The target was NtpR, a bacterial protein, and the binder was a 75-residue minibinder.

Target sequence: MIKRMLDLDKPVLAVCRGIQILNIAMDGDMYQDIYTQIDRSLLQHSQNAPLGHGSHFVEVTADSLLHRLTGMDTLRVNSRHHQANRRVKAPLKTSGLASDMIIEAVESEAHRFVLGLQWHPENMLTSGDEASRQIYNGFIEACKSQS

Starting binder sequence: QDDEEFLERFMRMLRKAKEEAEELSDSDGEIEFEDDDDGLKITIYVEDGDRFLMIYNDDDDVFAVIIFDDDDFHQ

Structure prediction before any mutation:
Amino acid sequence: MIKRMLDLDKPVLAVCRGIQILNIAMDGDMYQDIYTQIDRSLLQHSQNAPLGHGSHFVEVTADSLLHRLTGMDTLRVNSRHHQANRRVKAPLKTSGLASDMIIEAVESEAHRFVLGLQWHPENMLTSGDEASRQIYNGFIEACKSQS
Amino acid sequence: QDDEEFLERFMRMLRKAKEEAEELSDSDGEIEFEDDDDGLKITIYVEDGDRFLMIYNDDDDVFAVIIFDDDDFHQ
């Protein structure tokens, strides 16, 4: 499914575990459990608070699609996961990192709109999060420009 | 103004589709949602336990994909 949509250059937005599906389709790999596989101290990536609240920060890569969509160098995001991308291969690039170096966003340089996010921006829209609104608006505009 | 109303309708439909996708079994299947005002159709598709939201235009051409999956929510 996903490999064909990428070959057709269809807009793709991958959310939470979807970022792993996207990365593996592009020949990357993943940690199955970051807490058992990474030796350093990590942030709490599985929040107990409602997903409308941001629990940690993501540093956004300059000149990235994510930066163009949000206009922000840093995002506060929700988090509920224990898996994460490990290797990200071209044409994918990492465009968002948590302070513990966990990959939070990837995007494709070879595609018009391909964005993967480790958090759930759809759950933050109910809290009025502007970055989440800009991400979904950008995706919708990419969908409209193809038609 | 009209763009804001479109975004609100789209996100409401997407949130409902995500909630229903979270209740689907891991068996292959699909559920369809349609927004008559804008001619958009969203189908939730389950393939090998992965949840895909396929967005179609009036000609039934897939023109966008959202991959929703939440390993902590479905366990």

The site combined a target strand, Val12 to Val15, with surrounding helices and loops. In the starting design, the binder's fourth strand paired with this strand, while its first helix lay against the target surface around Tyr136 and Ile140. All structures and binding outcomes were computed, with nothing measured experimentally. Each round applied substitutions to the current lead, the best design up to that point, and was judged against it.

## Round 1: I55K

Carrying I55K, the binder was predicted to bind less well than the starting design. Ile55, on its third strand, had packed against target Phe139, and the variant could not be placed reliably. A charged lysine was probably a poor partner for this nonpolar ring.

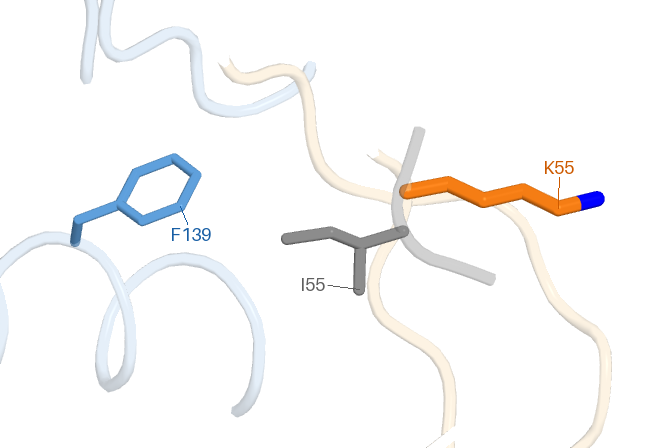
The I55K substitution beside target Phe139, with the old side chain in gray, the new one in orange and target residues in blue. Dashes in these pictures mark polar contacts in a single prediction; a bond that most other predictions lack is treated as absent in the text.

## Round 2: F10W

The F10W mutant was classed as affinity-reducing in the prediction. Phe10, in the binder's first helix, had rested on target Ile140. With tryptophan the binding mode became uncertain, perhaps because the larger ring did not fit between the helices.

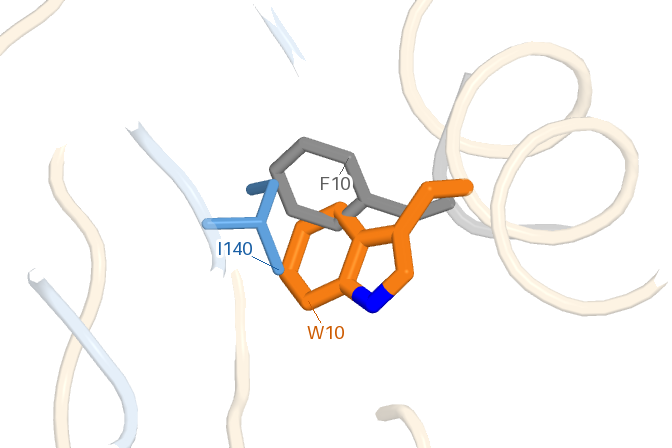
F10W shown with target Ile140.

## Round 3: D3Y

Given D3Y, predicted binding dropped sharply, and no dependable complex emerged. Binder Asp3 had only grazed target Lys144, too little to explain the effect. Aspartate often stabilizes the start of a helix, so its role may have been structural.

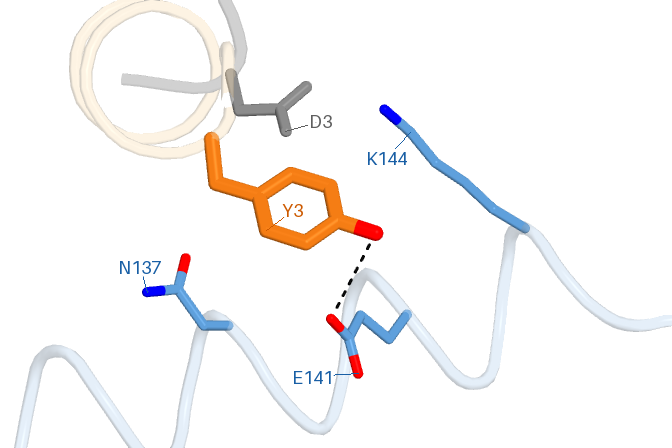
D3Y near target Asn137, Glu141 and Lys144.

## Round 4: E47I and A64W

Together, E47I and A64W seemed to diminish modelled affinity, leaving the binder's position unresolved. Glu47, on its second strand, had scarcely reached target Met1, whereas Ala64, on the fourth, had nestled against target Pro11, Phe139 and Cys143. Tryptophan may have overfilled that space, but the substitutions were not tested separately.

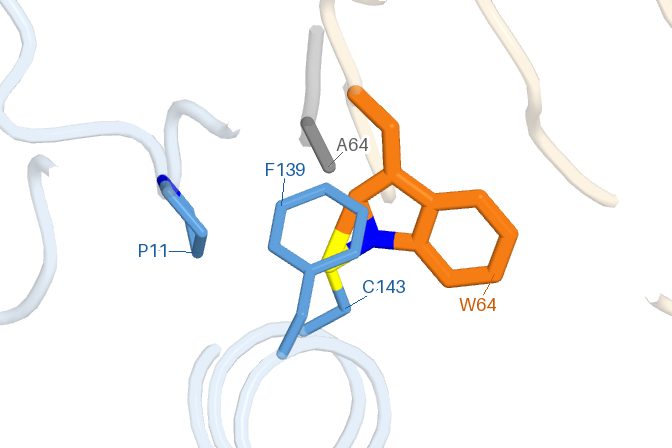
A64W among target Pro11, Phe139 and Cys143.

## Round 5: M11Q and D71S

The variant with M11Q and D71S lost predicted affinity and had no trustworthy placement. Met11, in the binder's first helix, had packed against target Glu122, Leu125 and Tyr136, while loop residue Asp71 had only brushed target Arg80. A polar amide on a largely hydrophobic patch was a plausible cause, although D71S may have contributed.

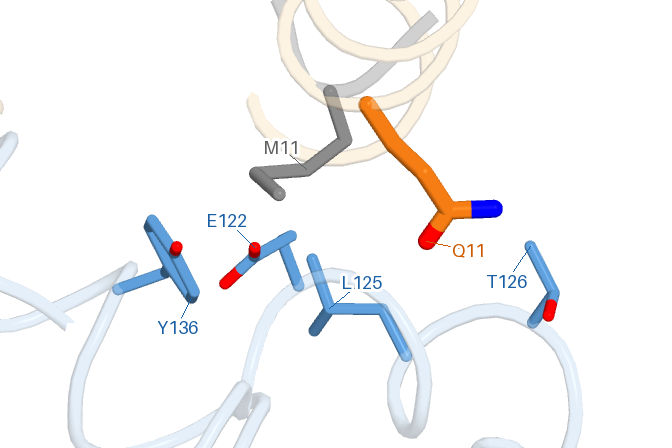
M11Q with target Glu122, Leu125, Thr126 and Tyr136.

## Round 6: D70Y

With D70Y, binding was expected to be comparable, and the starting design remained the current lead. Binder loop residue Asp70 had made marginal contact with target Arg17, and the tyrosine found no consistent partner, suggesting that this position contributed little.

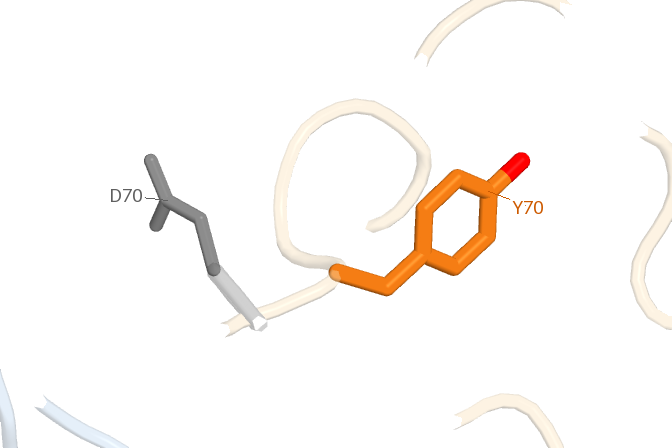
D70Y, with the old binder overlaid on the new pose and no target residue close enough to draw.

## Round 7: V65I

Carrying V65I, the binder was impaired in predicted binding. Val65, on its fourth strand, had packed against target Met5 and formed backbone hydrogen bonds with target Pro11 and Leu13. The variant's docking was ambiguous, suggesting that even one extra carbon could crowd the strand pairing.

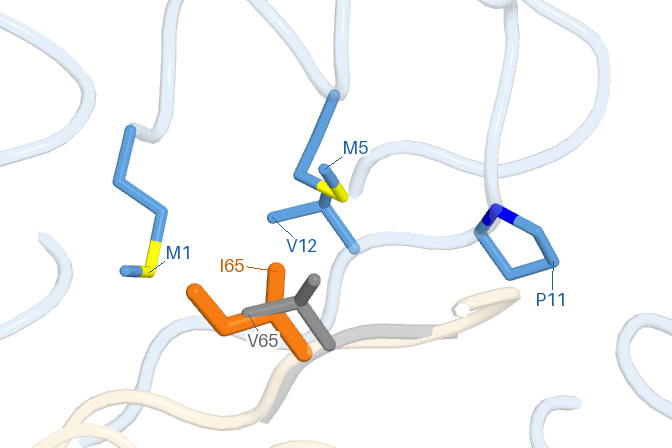
V65I beside target Met1, Met5, Pro11 and Val12.

## Round 8: M11P and Q75H

The M11P and Q75H double mutant was computed to be affinity-reducing, with no well-defined complex. Gln75, the binder's last residue, had lacked a stable target contact. Proline removed the methionine that had reached target Glu122, Leu125 and Tyr136, and it tends to break helices, making M11P the likelier, though unproven, cause.

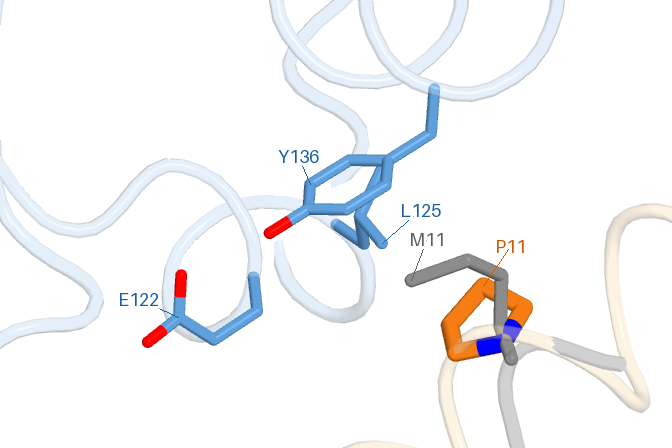
M11P with target Glu122, Leu125 and Tyr136.

## Round 9: D72M

Given D72M, predicted binding rose, and the variant became the current lead. Asp72, in the binder's terminal loop, had made no lasting target contact. Methionine packed against target Glu122, and neighboring binder Phe73 gained packing and a backbone hydrogen bond with the same residue. Binder Phe52 also reached target Ile2, while Ala64 lost its packing on target Cys143. Replacing an acid with a flexible nonpolar chain probably let the loop settle against the glutamate.

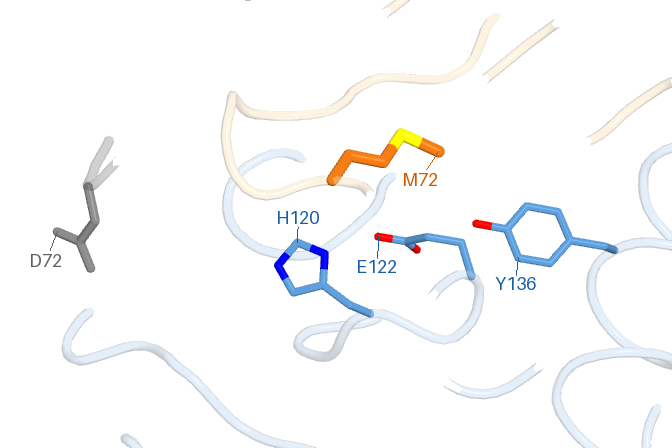
D72M near target His120, Glu122 and Tyr136, with the old binder overlaid on the new pose.

## Round 10: D3V

D3V appeared to diminish predicted affinity and was not retained. In the current lead, binder Asp3 sat near the like-charged target Glu141, and valine only skimmed target Asn137. Removing an apparent repulsion should have helped, so the contacts did not explain the result, which again suggested a structural role for the aspartate.

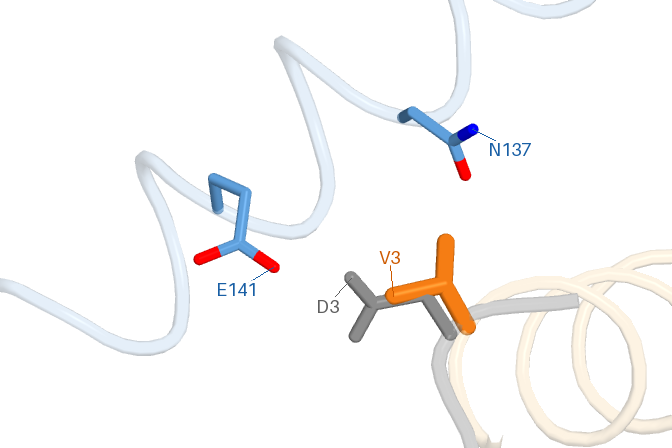
D3V near target Asn137 and Glu141.

## Round 11: E4D and I55L

The variant with E4D and I55L gained predicted affinity and became the current lead. In the binder's first helix, Asp4 preserved the salt bridge that glutamate had made with target Arg133. Leu55, like isoleucine, packed against target Phe139, and binder Ile67 added contact with target Val12. Both substitutions conserved the chemistry and may have refined the fit, but neither could be credited alone.

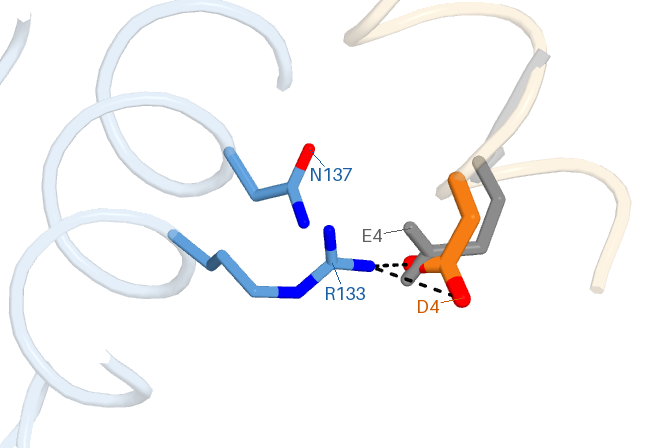
E4D beside target Arg133 and Asn137.

## Round 12: F10G and A64I

With F10G and A64I, binding was expected to be far poorer, and no credible arrangement was found. Binder Phe10 had covered target Phe139 and Ile140, and binder Ala64 had contacted target Pro11 and Phe139. Glycine removed an aromatic ring and favors helices poorly, while isoleucine added bulk beside the paired strands. Either could have been responsible.

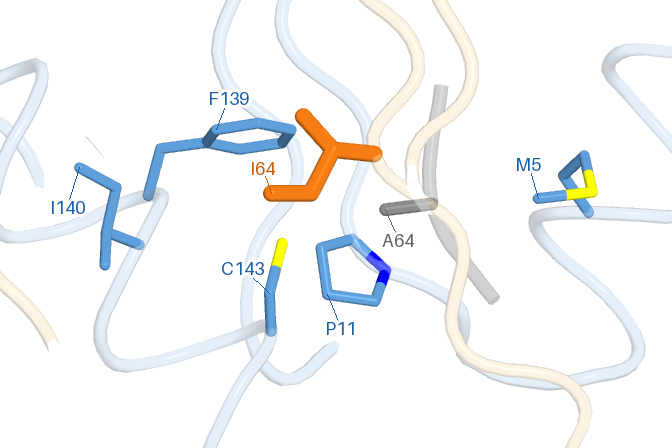
A64I among target Met5, Pro11, Phe139, Ile140 and Cys143, with the variant overlaid on the earlier design's pose.

## Round 13: F6L

Carrying F6L, the binder was improved in predicted binding and became the current lead. Phe6, in its first helix, had packed against target Ile140 and Lys144; leucine kept only Ile140, while binder Phe10 gained target Tyr136. Binder Leu55 and Ala64 lost packing on target Phe139 and Pro11, respectively, and binder Phe63 lost a backbone hydrogen bond to target Gln146. The smaller side chain may have seated the helix better, although the contacts alone did not account for the gain.

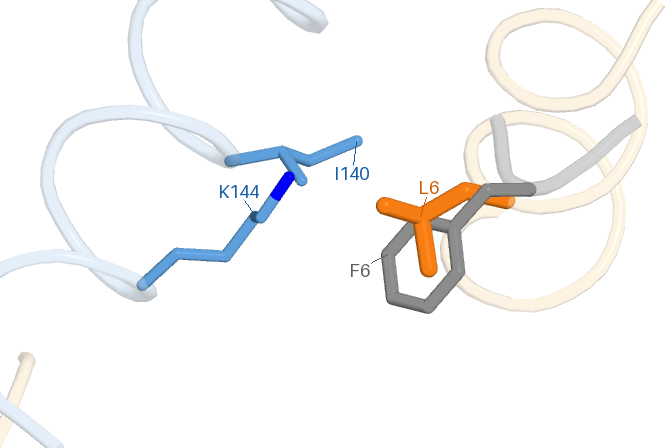
F6L with target Ile140 and Lys144.

## Round 14: A64G and M72V

The A64G and M72V mutant was predicted to be strongly affinity-reducing. Like alanine in the current lead, binder Gly64 only lightly touched the target, and Val72 still packed against target Glu122. Some contacts formed elsewhere, but binder Phe73 lost its backbone hydrogen bond to that glutamate, and binder Phe52 left target Ile21. Glycine may have loosened the strand, or valine may have shifted the loop.

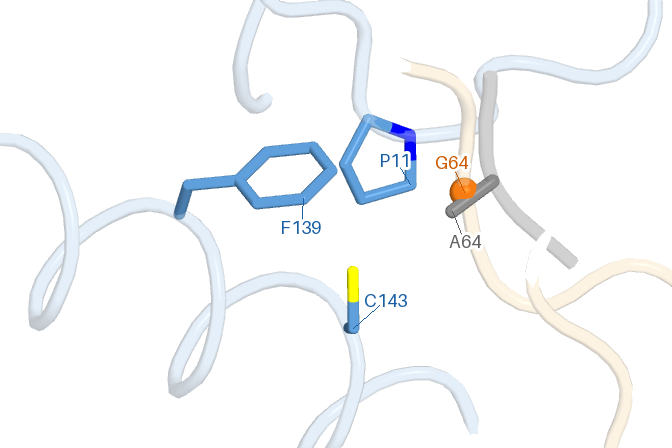
A64G near target Pro11, Phe139 and Cys143.

## Round 15: D3V and I67V

Given D3V and I67V, computed binding dropped steeply. Binder Val3 packed against target Asn137, which aspartate had barely reached. On the fourth strand, Val67 kept isoleucine's backbone pairing and its packing on target Ile2, Ala14, Gly18 and Ile21, but fell short of target Leu22. Binder Phe10 also lost target Tyr136. An underfilled pocket was plausible, but D3V alone had been unfavorable in an earlier lead, so the contribution of I67V was uncertain.

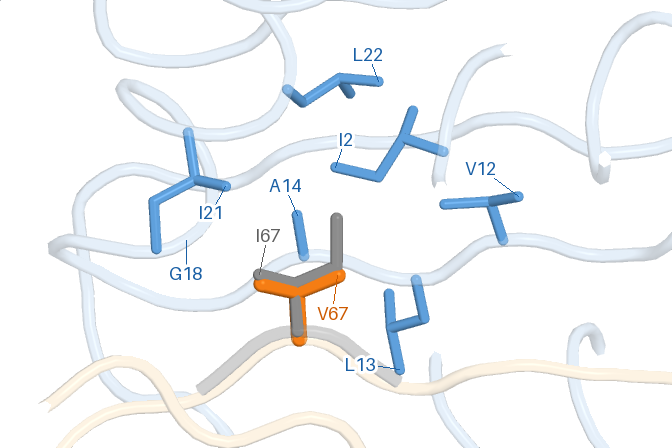
I67V amid target Ile2, Val12, Leu13, Ala14, Gly18, Ile21 and Leu22.

## Round 16: L7M and D50K

L7M with D50K seemed to diminish modelled affinity. In the binder's first helix, Met7 extended leucine's packing on target Arg133 and Ile140 to Leu125, Tyr136 and Asn137. On its third strand, Lys50 still touched target Ile21 but lacked aspartate's salt bridge to target Arg17. The bridge from binder Asp4 to target Arg133 also disappeared, as did binder Met11's contact with target Tyr136. These losses may have outweighed the broader packing.

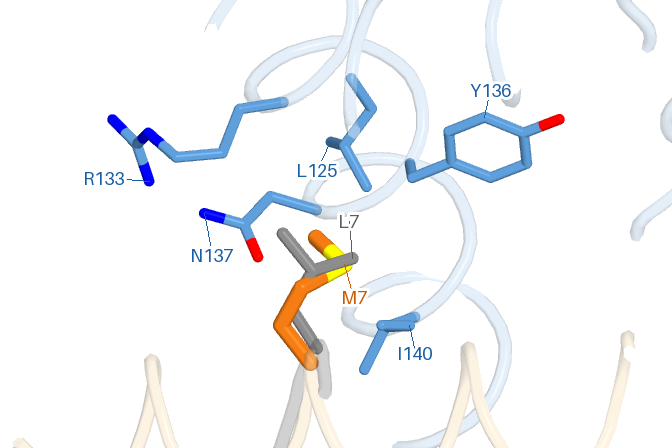
L7M with target Leu125, Arg133, Tyr136, Asn137 and Ile140.

## Round 17: D69E and M72L

The variant with D69E and M72L lost much predicted affinity. Binder loop residue Asp69 had hydrogen-bonded to the backbone of target Arg17. Glutamate instead formed a salt bridge with that arginine, while binder Asp50 lost its own. Leu72 still packed against target Glu122, but binder Phe73 lost a backbone hydrogen bond to target Asn123, and binder Phe10 left target Tyr136. The longer acid may have competed with Asp50, though its effect was not isolated.

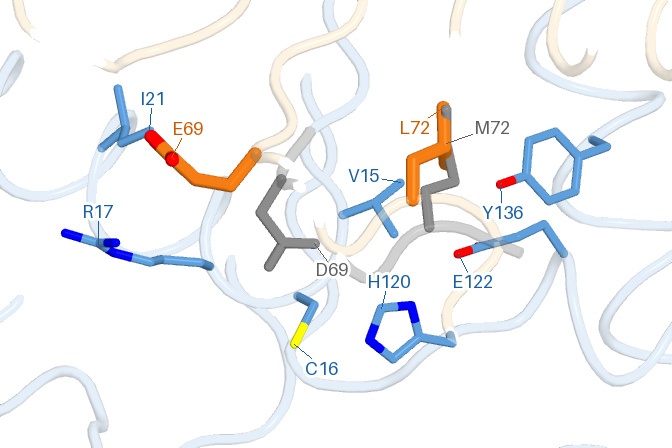
D69E and M72L with target Val15, Cys16, Arg17, Ile21, His120, Glu122 and Tyr136.

## What the predictions favored

The best design overall came from round 13 and carried E4D, F6L, I55L and D72M. Its interface was confidently modelled, and its predicted binding was far better than that of the starting design.

Final binder sequence: QDDDELLERFMRMLRKAKEEAEELSDSDGEIEFEDDDDGLKITIYVEDGDRFLMLYNDDDDVFAVIIFDDDMFHQ

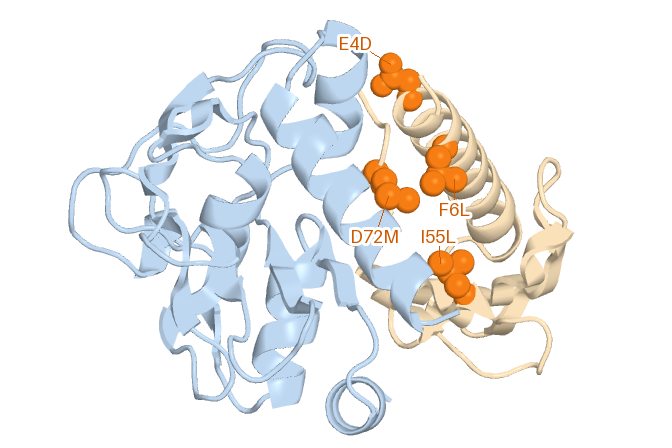
The final complex, with the target in pale blue, the binder in pale orange and side chains differing from the start as orange spheres.

The predictions favored a binder strand paired with the target's backbone at Pro11, Leu13 and Val15, with valine at binder position 65 and, less certainly, isoleucine at 67 and alanine at 64. They also favored a hydrophobic helix face, formed by binder Leu6, Leu7, Phe10 and Met11, over target Leu125, Tyr136, Phe139 and Ile140. Binder position 55 suited an aliphatic side chain, and methionine at 72 appeared to anchor the terminal loop at target Glu122. Short acids at binder positions 4, 50 and 69 complemented target Arg133 and Arg17.

The changes to avoid were lysine at binder position 55, added bulk at 10 or 65, and hydrophobic replacements for Asp3. Evidence from paired substitutions also argued against glycine at 10, glutamine or proline at 11, resizing 64, branched side chains at 72, and disturbing the acids around target Arg17.